# Side-chain replacements in a nanobody against a cold shock protein

The target is a CspA-family cold shock protein from Streptosporangiales.

Target sequence, possibly one domain of the protein: MSGEPVQGTVASWDDEAGWGVLVSPDVPGEVWAHFSAVRAEPGAFASLDPGESVLFTWEEAEQDGYAYRALDVRSAGRG

Starting nanobody, numbered sequentially rather than by an antibody scheme: QVQLQESGGGLVQAGGSLRLSCAASGSSSIFDGMGWYRQAPGKQRELVAVIKYRSIEYADSVKGRFTISRDNAKNTVYLQMDSLRPEDTAVYYCNAIGYRKNDEEYWGQGTQVTVSS

Here is the predicted structure of the unmutated complex.
């Protein structure tokens, strides 16, 4: 649905299972994010940390009880 | 509706290198793992390499020579094959493991790799 990336924050990340929840004031609910949507540097794991700032695109889709899921997630650095 | 498209196979001399690519298509394709298998004439299909969230597995016969990587932005997995040997000659198949369903696997059509001495 949205083509433009939004700014947000990682609310939670299950580092064993490789998924978590993103939040943004530009999205009307919590956003489910899988590690396969996360961009990583070569040789690094595609993981996120709670509290981390991110830029992401998203869509409206039912996923694991969430109404939104991330399509492409980039770390915006820890601030 | 998941499709896996391999490329990069071909003929190469022993000691040479090839890079295989496998692009996944499908707007809702979520995979817990992607990897490569190979099948030589008269042999069973065998694992070459698989990359998951925090793990990479290699067959013992390719460790140190092959490197698997995944580019999430392109939904593509790569196999860099260095120091190739004639025994690496096989059809190489891309494989993807669906999200949270271990018995849902997807396969590409295969790409031939031939290593001449």
């Amino acid at each position: 649905m949205s083509g433009e990336p939004v700014q947000g924050t990682v609310a939670s990340w299950d580092d064993e299972a490789g998924w978590g929840v993103l939040v943004s004031p530009d999205v009307p609910g919590e956003v489910w994010a899988h590690f396969s949507a996360v961009r990583a540097e070569p040789g690094a794991f595609a993981s996120l940390d709670p509290g981390e700032s991110v830029l992401f695109t998203w869509e409206e889709a039912e996923q694991d009880g969430y109404a939104y899921r991330a399509l492409d997630v980039r770390s915006a650095g820890r601030g | 509706q998941v499709q896996l498209q391999e490329s990069g196979g071909g003929l190469v001399q022993a000691g040479g290198s090839l890079r295989l690519s496998c692009a996944a298509s499908g707007s809702s394709s979520i995979f817990d793992g992607m990897g490569w298998y190979r099948q030589a004439p008269g042999k069973q299909r065998e694992l070459v390499a698989v990359i998951k969230y925090r793990s990479i597995e290699y067959a013992d016969s390719v460790k140190g020579r092959f490197t698997i990587s995944r580019d999430n932005a392109k939904n593509t997995v790569y196999l860099q094959m260095d120091s190739l040997r004639p025994e690496d000659t096989a059809v190489y198949y891309c494989n993807a493991i669906g999200y949270r369903k271990n018995d849902e696997e997807y396969w590409g059509q295969g790409t031939q790799v031939t290593v001449s001495s």

All structures here are computed, so every effect on binding is a prediction, not a measurement.

## Round 1: Y53L

What happens when leucine replaces Y53 in the binder's CDR2?

Y53L is expected to reduce affinity sharply. The tyrosine hydrogen-bonds to target W13 and D15 and lies against D15, E16, G18, F35 and S47. With leucine, the nanobody cannot be placed reliably on the target. Leucine has neither a flat ring nor a hydroxyl, so hydrophobicity alone seems insufficient here.

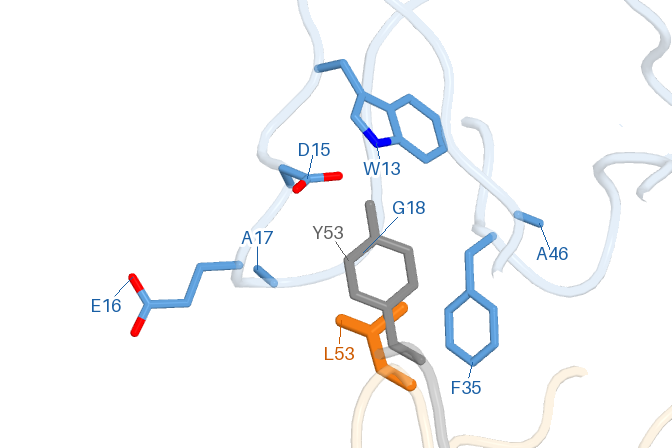
Y53L near target W13, D15, G18 and F35, with the old side chain gray, the new one orange and target residues blue. Only one of the repeated predictions is pictured each time, with dashes for its possible hydrogen bonds; the text follows the consensus of the predictions, so the two can differ.

## Round 2: Y53R and R54W

How does the binder fare with two neighboring CDR2 replacements, Y53R and R54W?

The pair is expected to reduce affinity greatly. Besides removing the tyrosine, it takes away binder R54, which forms a salt bridge with target D15 and touches F45. No dependable binding arrangement emerges. An arginine and an aromatic ring in the opposite order apparently do not substitute, though the two effects cannot be separated here.

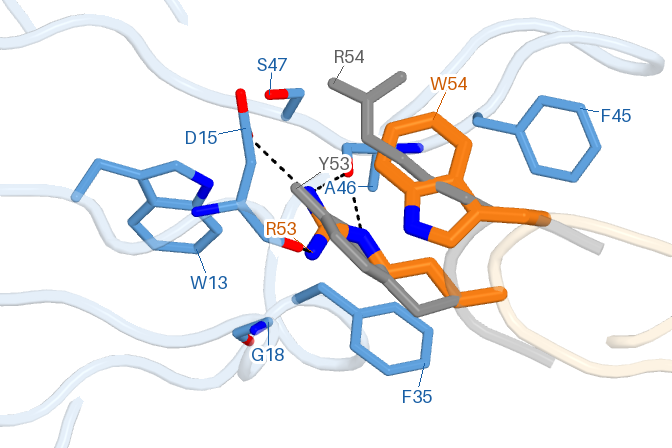
Y53R and R54W beside target W13, D15, F35 and F45.

## Round 3: D32E and Y53M

What follows from combining D32E in the binder's CDR1 with Y53M?

Together they are expected to reduce affinity substantially. Binder D32 hydrogen-bonds to target H34, and glutamate keeps its charge but reaches farther. Methionine cannot reproduce the hydrogen bonding of a tyrosine hydroxyl. The variant's placement is uncertain, and either replacement could be responsible.

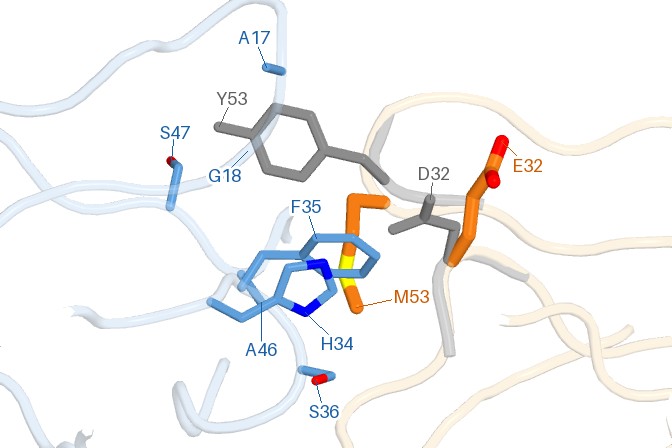
D32E and Y53M, overlaid on the earlier design's pose, near target G18, H34 and F35.

## Round 4: S55T and Y99S

What do S55T in the binder's CDR2 and Y99S in its CDR3 do together?

They are expected to enhance affinity greatly, and both are carried forward in the new running best. Binder S55 only grazes target F45, and threonine makes no lasting contact. Binder Y99 rests against target W32, H34 and D64 and hydrogen-bonds to D64, whereas serine keeps the W32 contact and hydrogen-bonds to target Q63.

Other contacts shift too. Binder R100 gains a hydrogen bond to the target's E62 backbone and packing against Q63. Binder Y53 trades contact with target E16 and S47 for a bond to the A46 backbone, while binder N72 loses its bond to the target's F35 backbone. A smaller residue at 99 may let CDR3 settle against the target's E62–D64 loop, but this round alone cannot assign the credit.

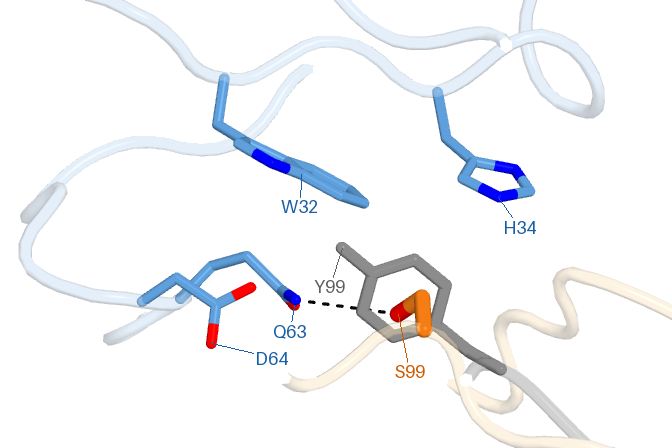
Y99S among target W32, H34, Q63 and D64.

## Round 5: F31W

How does the running best respond to a larger ring in CDR1, through F31W?

This replacement is expected to reduce affinity. Phenylalanine and tryptophan both only brush target H34 and F35, so the contacts do not explain the loss.

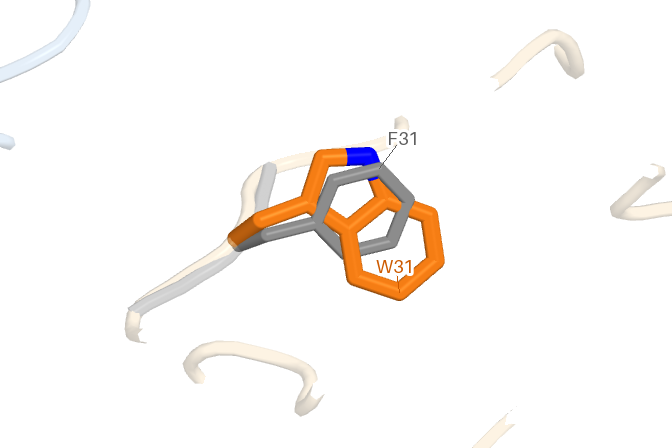
F31W in the binder, with no target residue close enough to draw.

## Round 6: S99Y

What if S99Y restores the binder's tyrosine while T55 stays?

The reversal is expected to reduce affinity sharply. Tyrosine regains its contacts with target H34 and D64, and binder N72 bonds to the backbone of target F35 and V38. However, the serine's bond to target Q63 disappears, binder R100 lets go of target E62 and Q63, and binder Y53 loses its bond to target A46.

Since only position 99 changes, this points to Y99S as the main source of the gain in round 4. A large side chain can apparently add contacts of its own at its neighbors' expense.

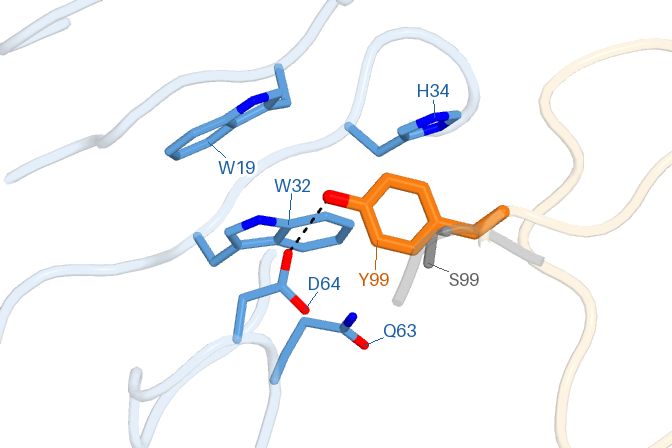
S99Y near target W32, H34, Q63 and D64.

## Round 7: R54H

What is the effect of R54H in the binder's CDR2?

Histidine is expected to reduce affinity by a wide margin. The arginine lies against target D15 and F45 and forms a salt bridge with D15, while the variant has no trustworthy placement. Being shorter and mostly uncharged, histidine probably cannot sustain that pairing.

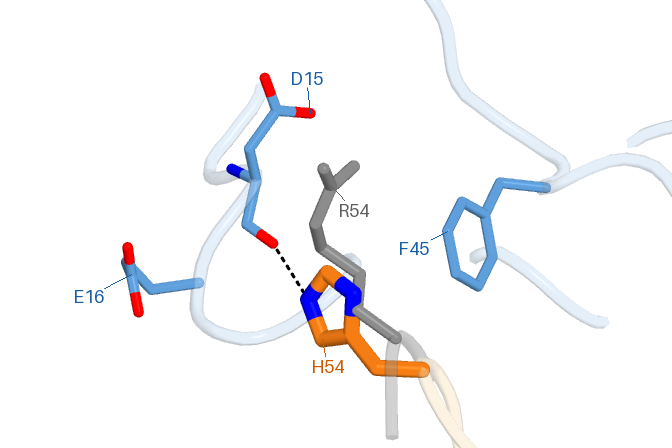
R54H beside target D15, E16 and F45.

## Round 8: F31E

What comes of putting an acid into the binder's CDR1 with F31E?

F31E is expected to reduce affinity severely. Although the phenylalanine hardly meets target H34 and F35, the modeled complex becomes unreliable with glutamate. Direct contacts do not account for this. The ring may instead support the shape of CDR1, between binder I30 and D32, which both touch the target.

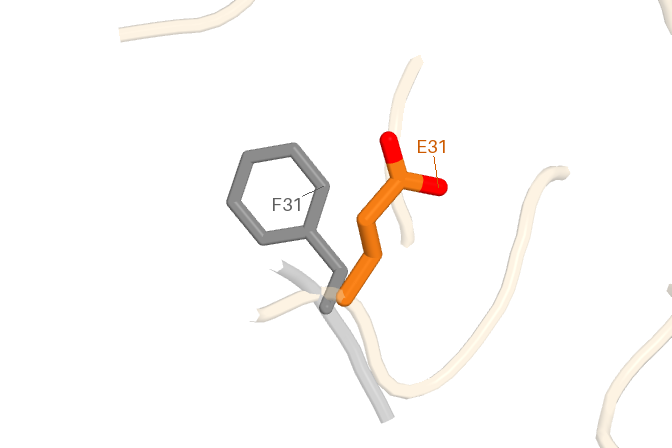
F31E in the binder, with no target residue near enough to show.

## Round 9: Y53W and S99K

How do Y53W in CDR2 and S99K in CDR3 affect the binder?

This combination is expected to reduce affinity greatly, and it yields no convincing pose. Tryptophan remains aromatic but is bulkier than tyrosine and lacks its hydroxyl, which may disrupt the bonds to target W13 and D15. Lysine puts a long, charged chain where serine fits against target W32 and Q63. Neither effect is isolated.

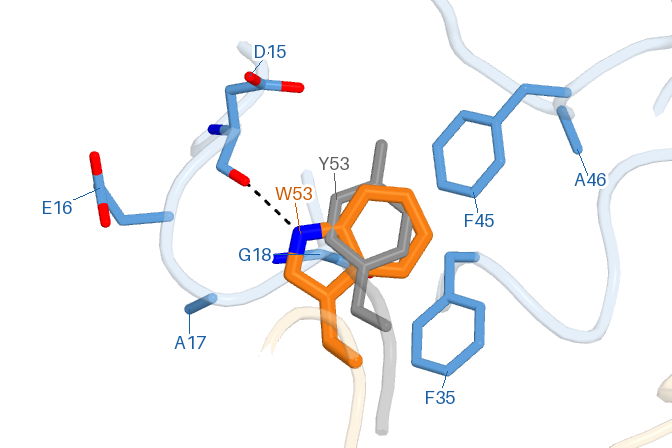
Y53W near target D15, G18, F35 and A46.

## Round 10: R54W

What does R54W do to the binder on its own?

Alone, it is expected to reduce affinity steeply. Tryptophan could in principle lie against target F45, but it has no charge to replace arginine's salt bridge with target D15, and no reliable complex results. Together with R54H, this suggests that the position needs reach and positive charge more than a ring.

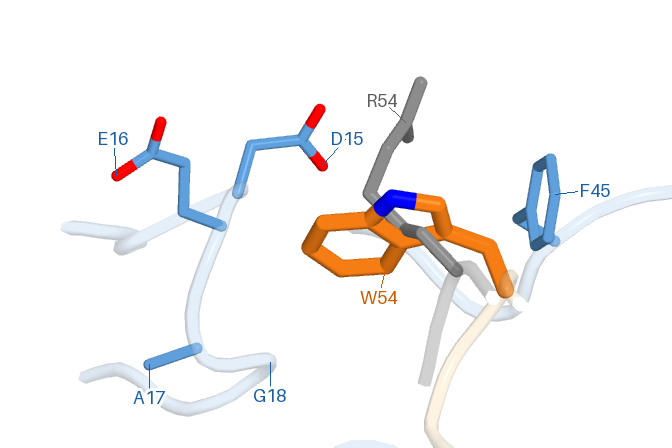
R54W, superimposed on the earlier design's pose, beside target D15, E16 and F45.

## Round 11: S99G

What happens when S99G removes this CDR3 side chain from the binder?

Glycine is expected to reduce affinity substantially. Serine touches target W32 and hydrogen-bonds to Q63, whereas the variant's position on the target is unresolved. Glycine offers less packing surface and more backbone freedom, either of which may explain why shrinking this residue helps only up to a point.

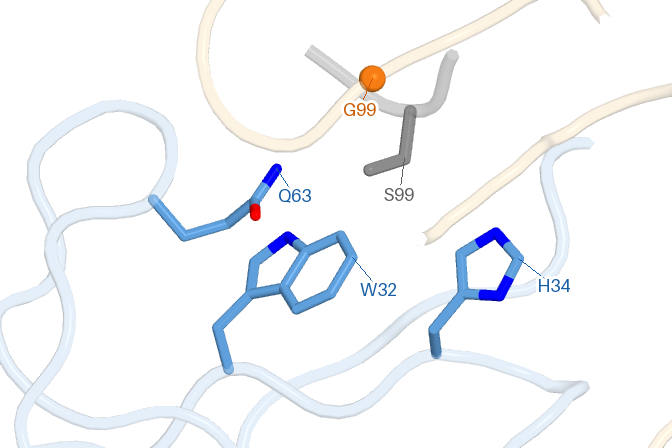
S99G, overlaid on the earlier design's pose, near target W32, H34 and Q63.

## Round 12: K101N

Farther along the binder's CDR3, what does K101N change?

It is expected to reduce affinity greatly. The lysine rests against target D64 and hydrogen-bonds to it through the binder's backbone, while asparagine retains only the packing. Binder R100 also loses its contacts with target E62 and Q63, and moving away from the like-charged target R69 evidently does not compensate. Lysine's positive charge may help hold CDR3 against the acidic E62–D64 loop.

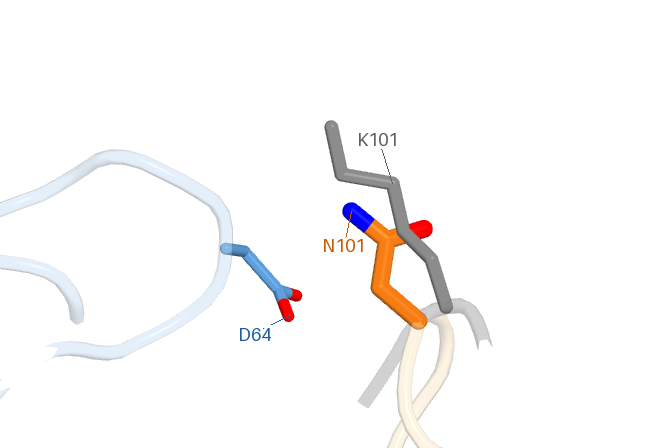
K101N next to target D64.

## Round 13: D32E

How does the binder fare with D32E as the only replacement?

The extra methylene group is expected to reduce affinity sharply. Aspartate hydrogen-bonds to target H34, but glutamate leaves the nanobody without a dependable pose. With charge unchanged, length and geometry are the likely cause. D32E could therefore have contributed to the loss in round 3.

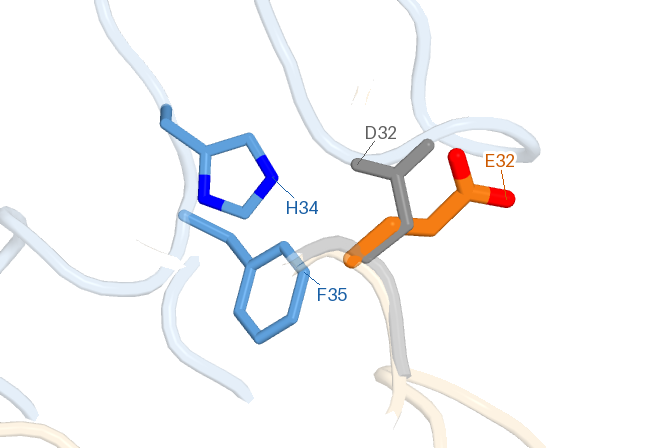
D32E, placed on the earlier design's pose, beside target H34 and F35.

## Round 14: F31G and Y53L

What results from pairing F31G in the binder's CDR1 with Y53L?

The two are expected to reduce affinity severely, and the binding arrangement becomes uncertain. They remove both the lightly contacting phenylalanine and the tyrosine that bonds to target W13 and D15. Y53L alone causes a large predicted loss in round 1, so little can be inferred about glycine at 31.

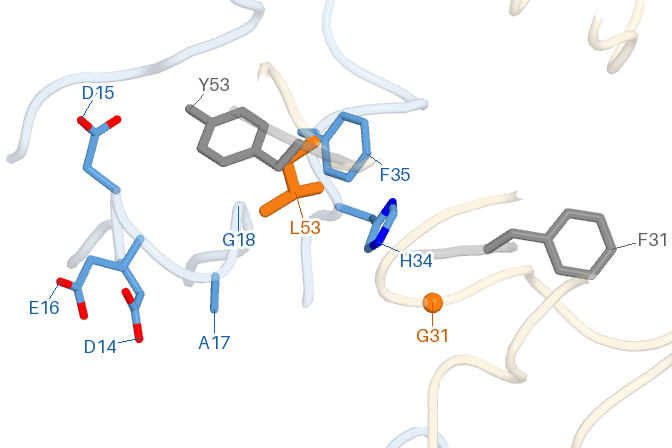
F31G and Y53L, overlaid on the earlier design's pose, near target D15, G18, H34 and F35.

## Round 15: I30F

What does an aromatic ring do in the binder's CDR1 when introduced by I30F?

I30F is expected to enhance affinity, and it joins the running best. Like isoleucine, phenylalanine sits against target W32, H34 and R69. Elsewhere, binder framework residue R70 gains contact with target F35, and binder Y53 loses its bond to the target's A46 backbone. The partners at 30 are unchanged, so the benefit may come from a flat ring fitting better against two aromatic side chains and an arginine.

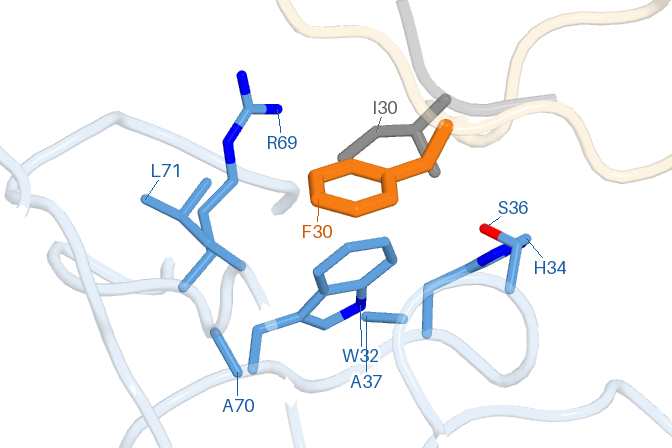
I30F among target W32, H34, R69 and L71.

## Round 16: F31L and S99D

How does the running best respond to F31L in CDR1 with S99D in CDR3?

These replacements are expected to reduce affinity greatly. Leucine stays at the fringe of the interface, while aspartate gives up serine's bond to target Q63 and only skims W32, H34 and Q63. Binder R100 and K101 lose their hydrogen bonds to target E62 and D64, respectively. Repulsion between the new aspartate and that acidic loop is plausible, but F31L may share the blame.

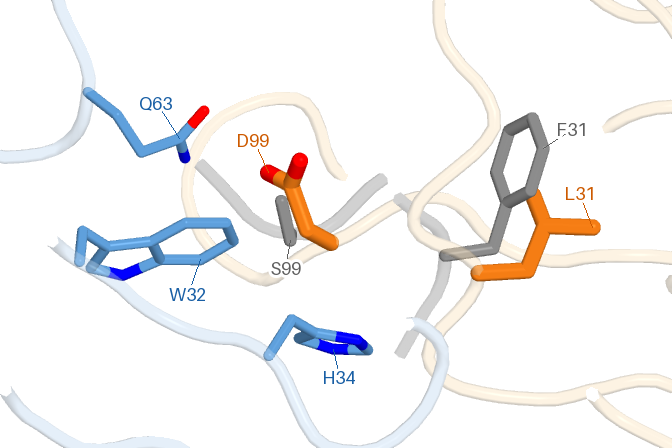
S99D and F31L, with target W32, H34 and Q63.

## Round 17: S99A

What happens if S99A removes just the hydroxyl from this binder residue?

Affinity is expected to stay about the same, and the running best keeps serine. Alanine preserves the contact with target W32 without the hydrogen bond to Q63, so that bond appears dispensable. Set beside glycine and tyrosine, this suggests that what matters is a small side chain against target W32.

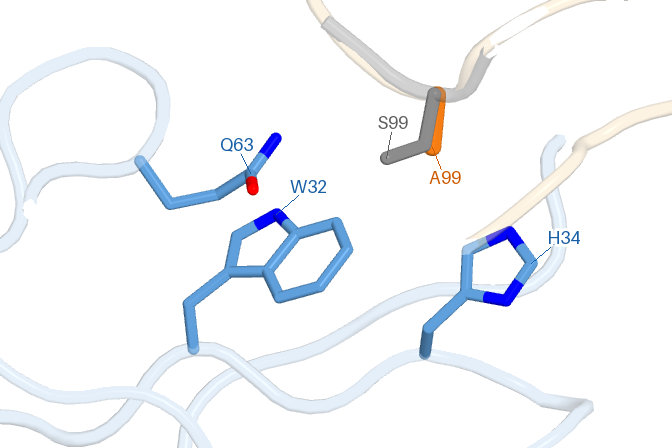
S99A near target W32, H34 and Q63.

## Round 18: Y53K

What is the effect of adding positive charge to the binder's CDR2 with Y53K?

Lysine is expected to reduce affinity sharply, leaving no credible pose. Although target D15 offers an opposite charge, a flexible chain probably cannot match tyrosine's combination of hydrogen bonds to target W13 and D15 and packing against G18 and F35.

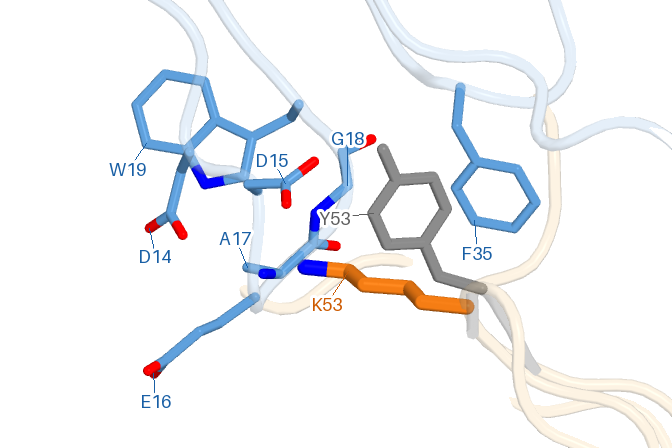
Y53K, superimposed on the earlier design's pose, near target D14, D15, G18 and F35.

## The final design: I30F, S55T and Y99S

The best design overall comes from round 15. Its three replacements together are expected to enhance affinity greatly over the starting nanobody, and its interface is modeled with confidence.

Final sequence: QVQLQESGGGLVQAGGSLRLSCAASGSSSFFDGMGWYRQAPGKQRELVAVIKYRTIEYADSVKGRFTISRDNAKNTVYLQMDSLRPEDTAVYYCNAIGSRKNDEEYWGQGTQVTVSS

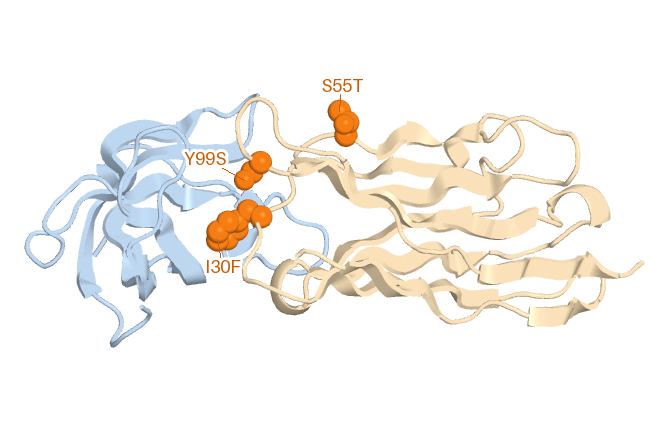
The whole final complex, with the target pale blue, the binder pale orange and side chains that differ from the start as orange spheres.

## What this target wants from a binder

Around target W13, D15, F35 and F45, the predictions favor tyrosine at binder position 53, for ring packing and hydrogen bonds, and arginine at 54, for its salt bridge. Near target W32 and H34, they favor phenylalanine at binder position 30, the short acid aspartate at 32, and a small serine or alanine at 99. Binder R100 and K101 engage the target's acidic E62–D64 loop, although R100 itself is never varied. Binder F31 is preferred despite its scant contact, while T55 has no demonstrated benefit.

In the binder, the predictions argue against leucine or lysine at 53, histidine or tryptophan at 54, a longer acid at 32, tryptophan or glutamate at 31, and asparagine at 101. At 99 they disfavor both bulky tyrosine and glycine, and charged residues there are suspect, though seen only alongside other replacements.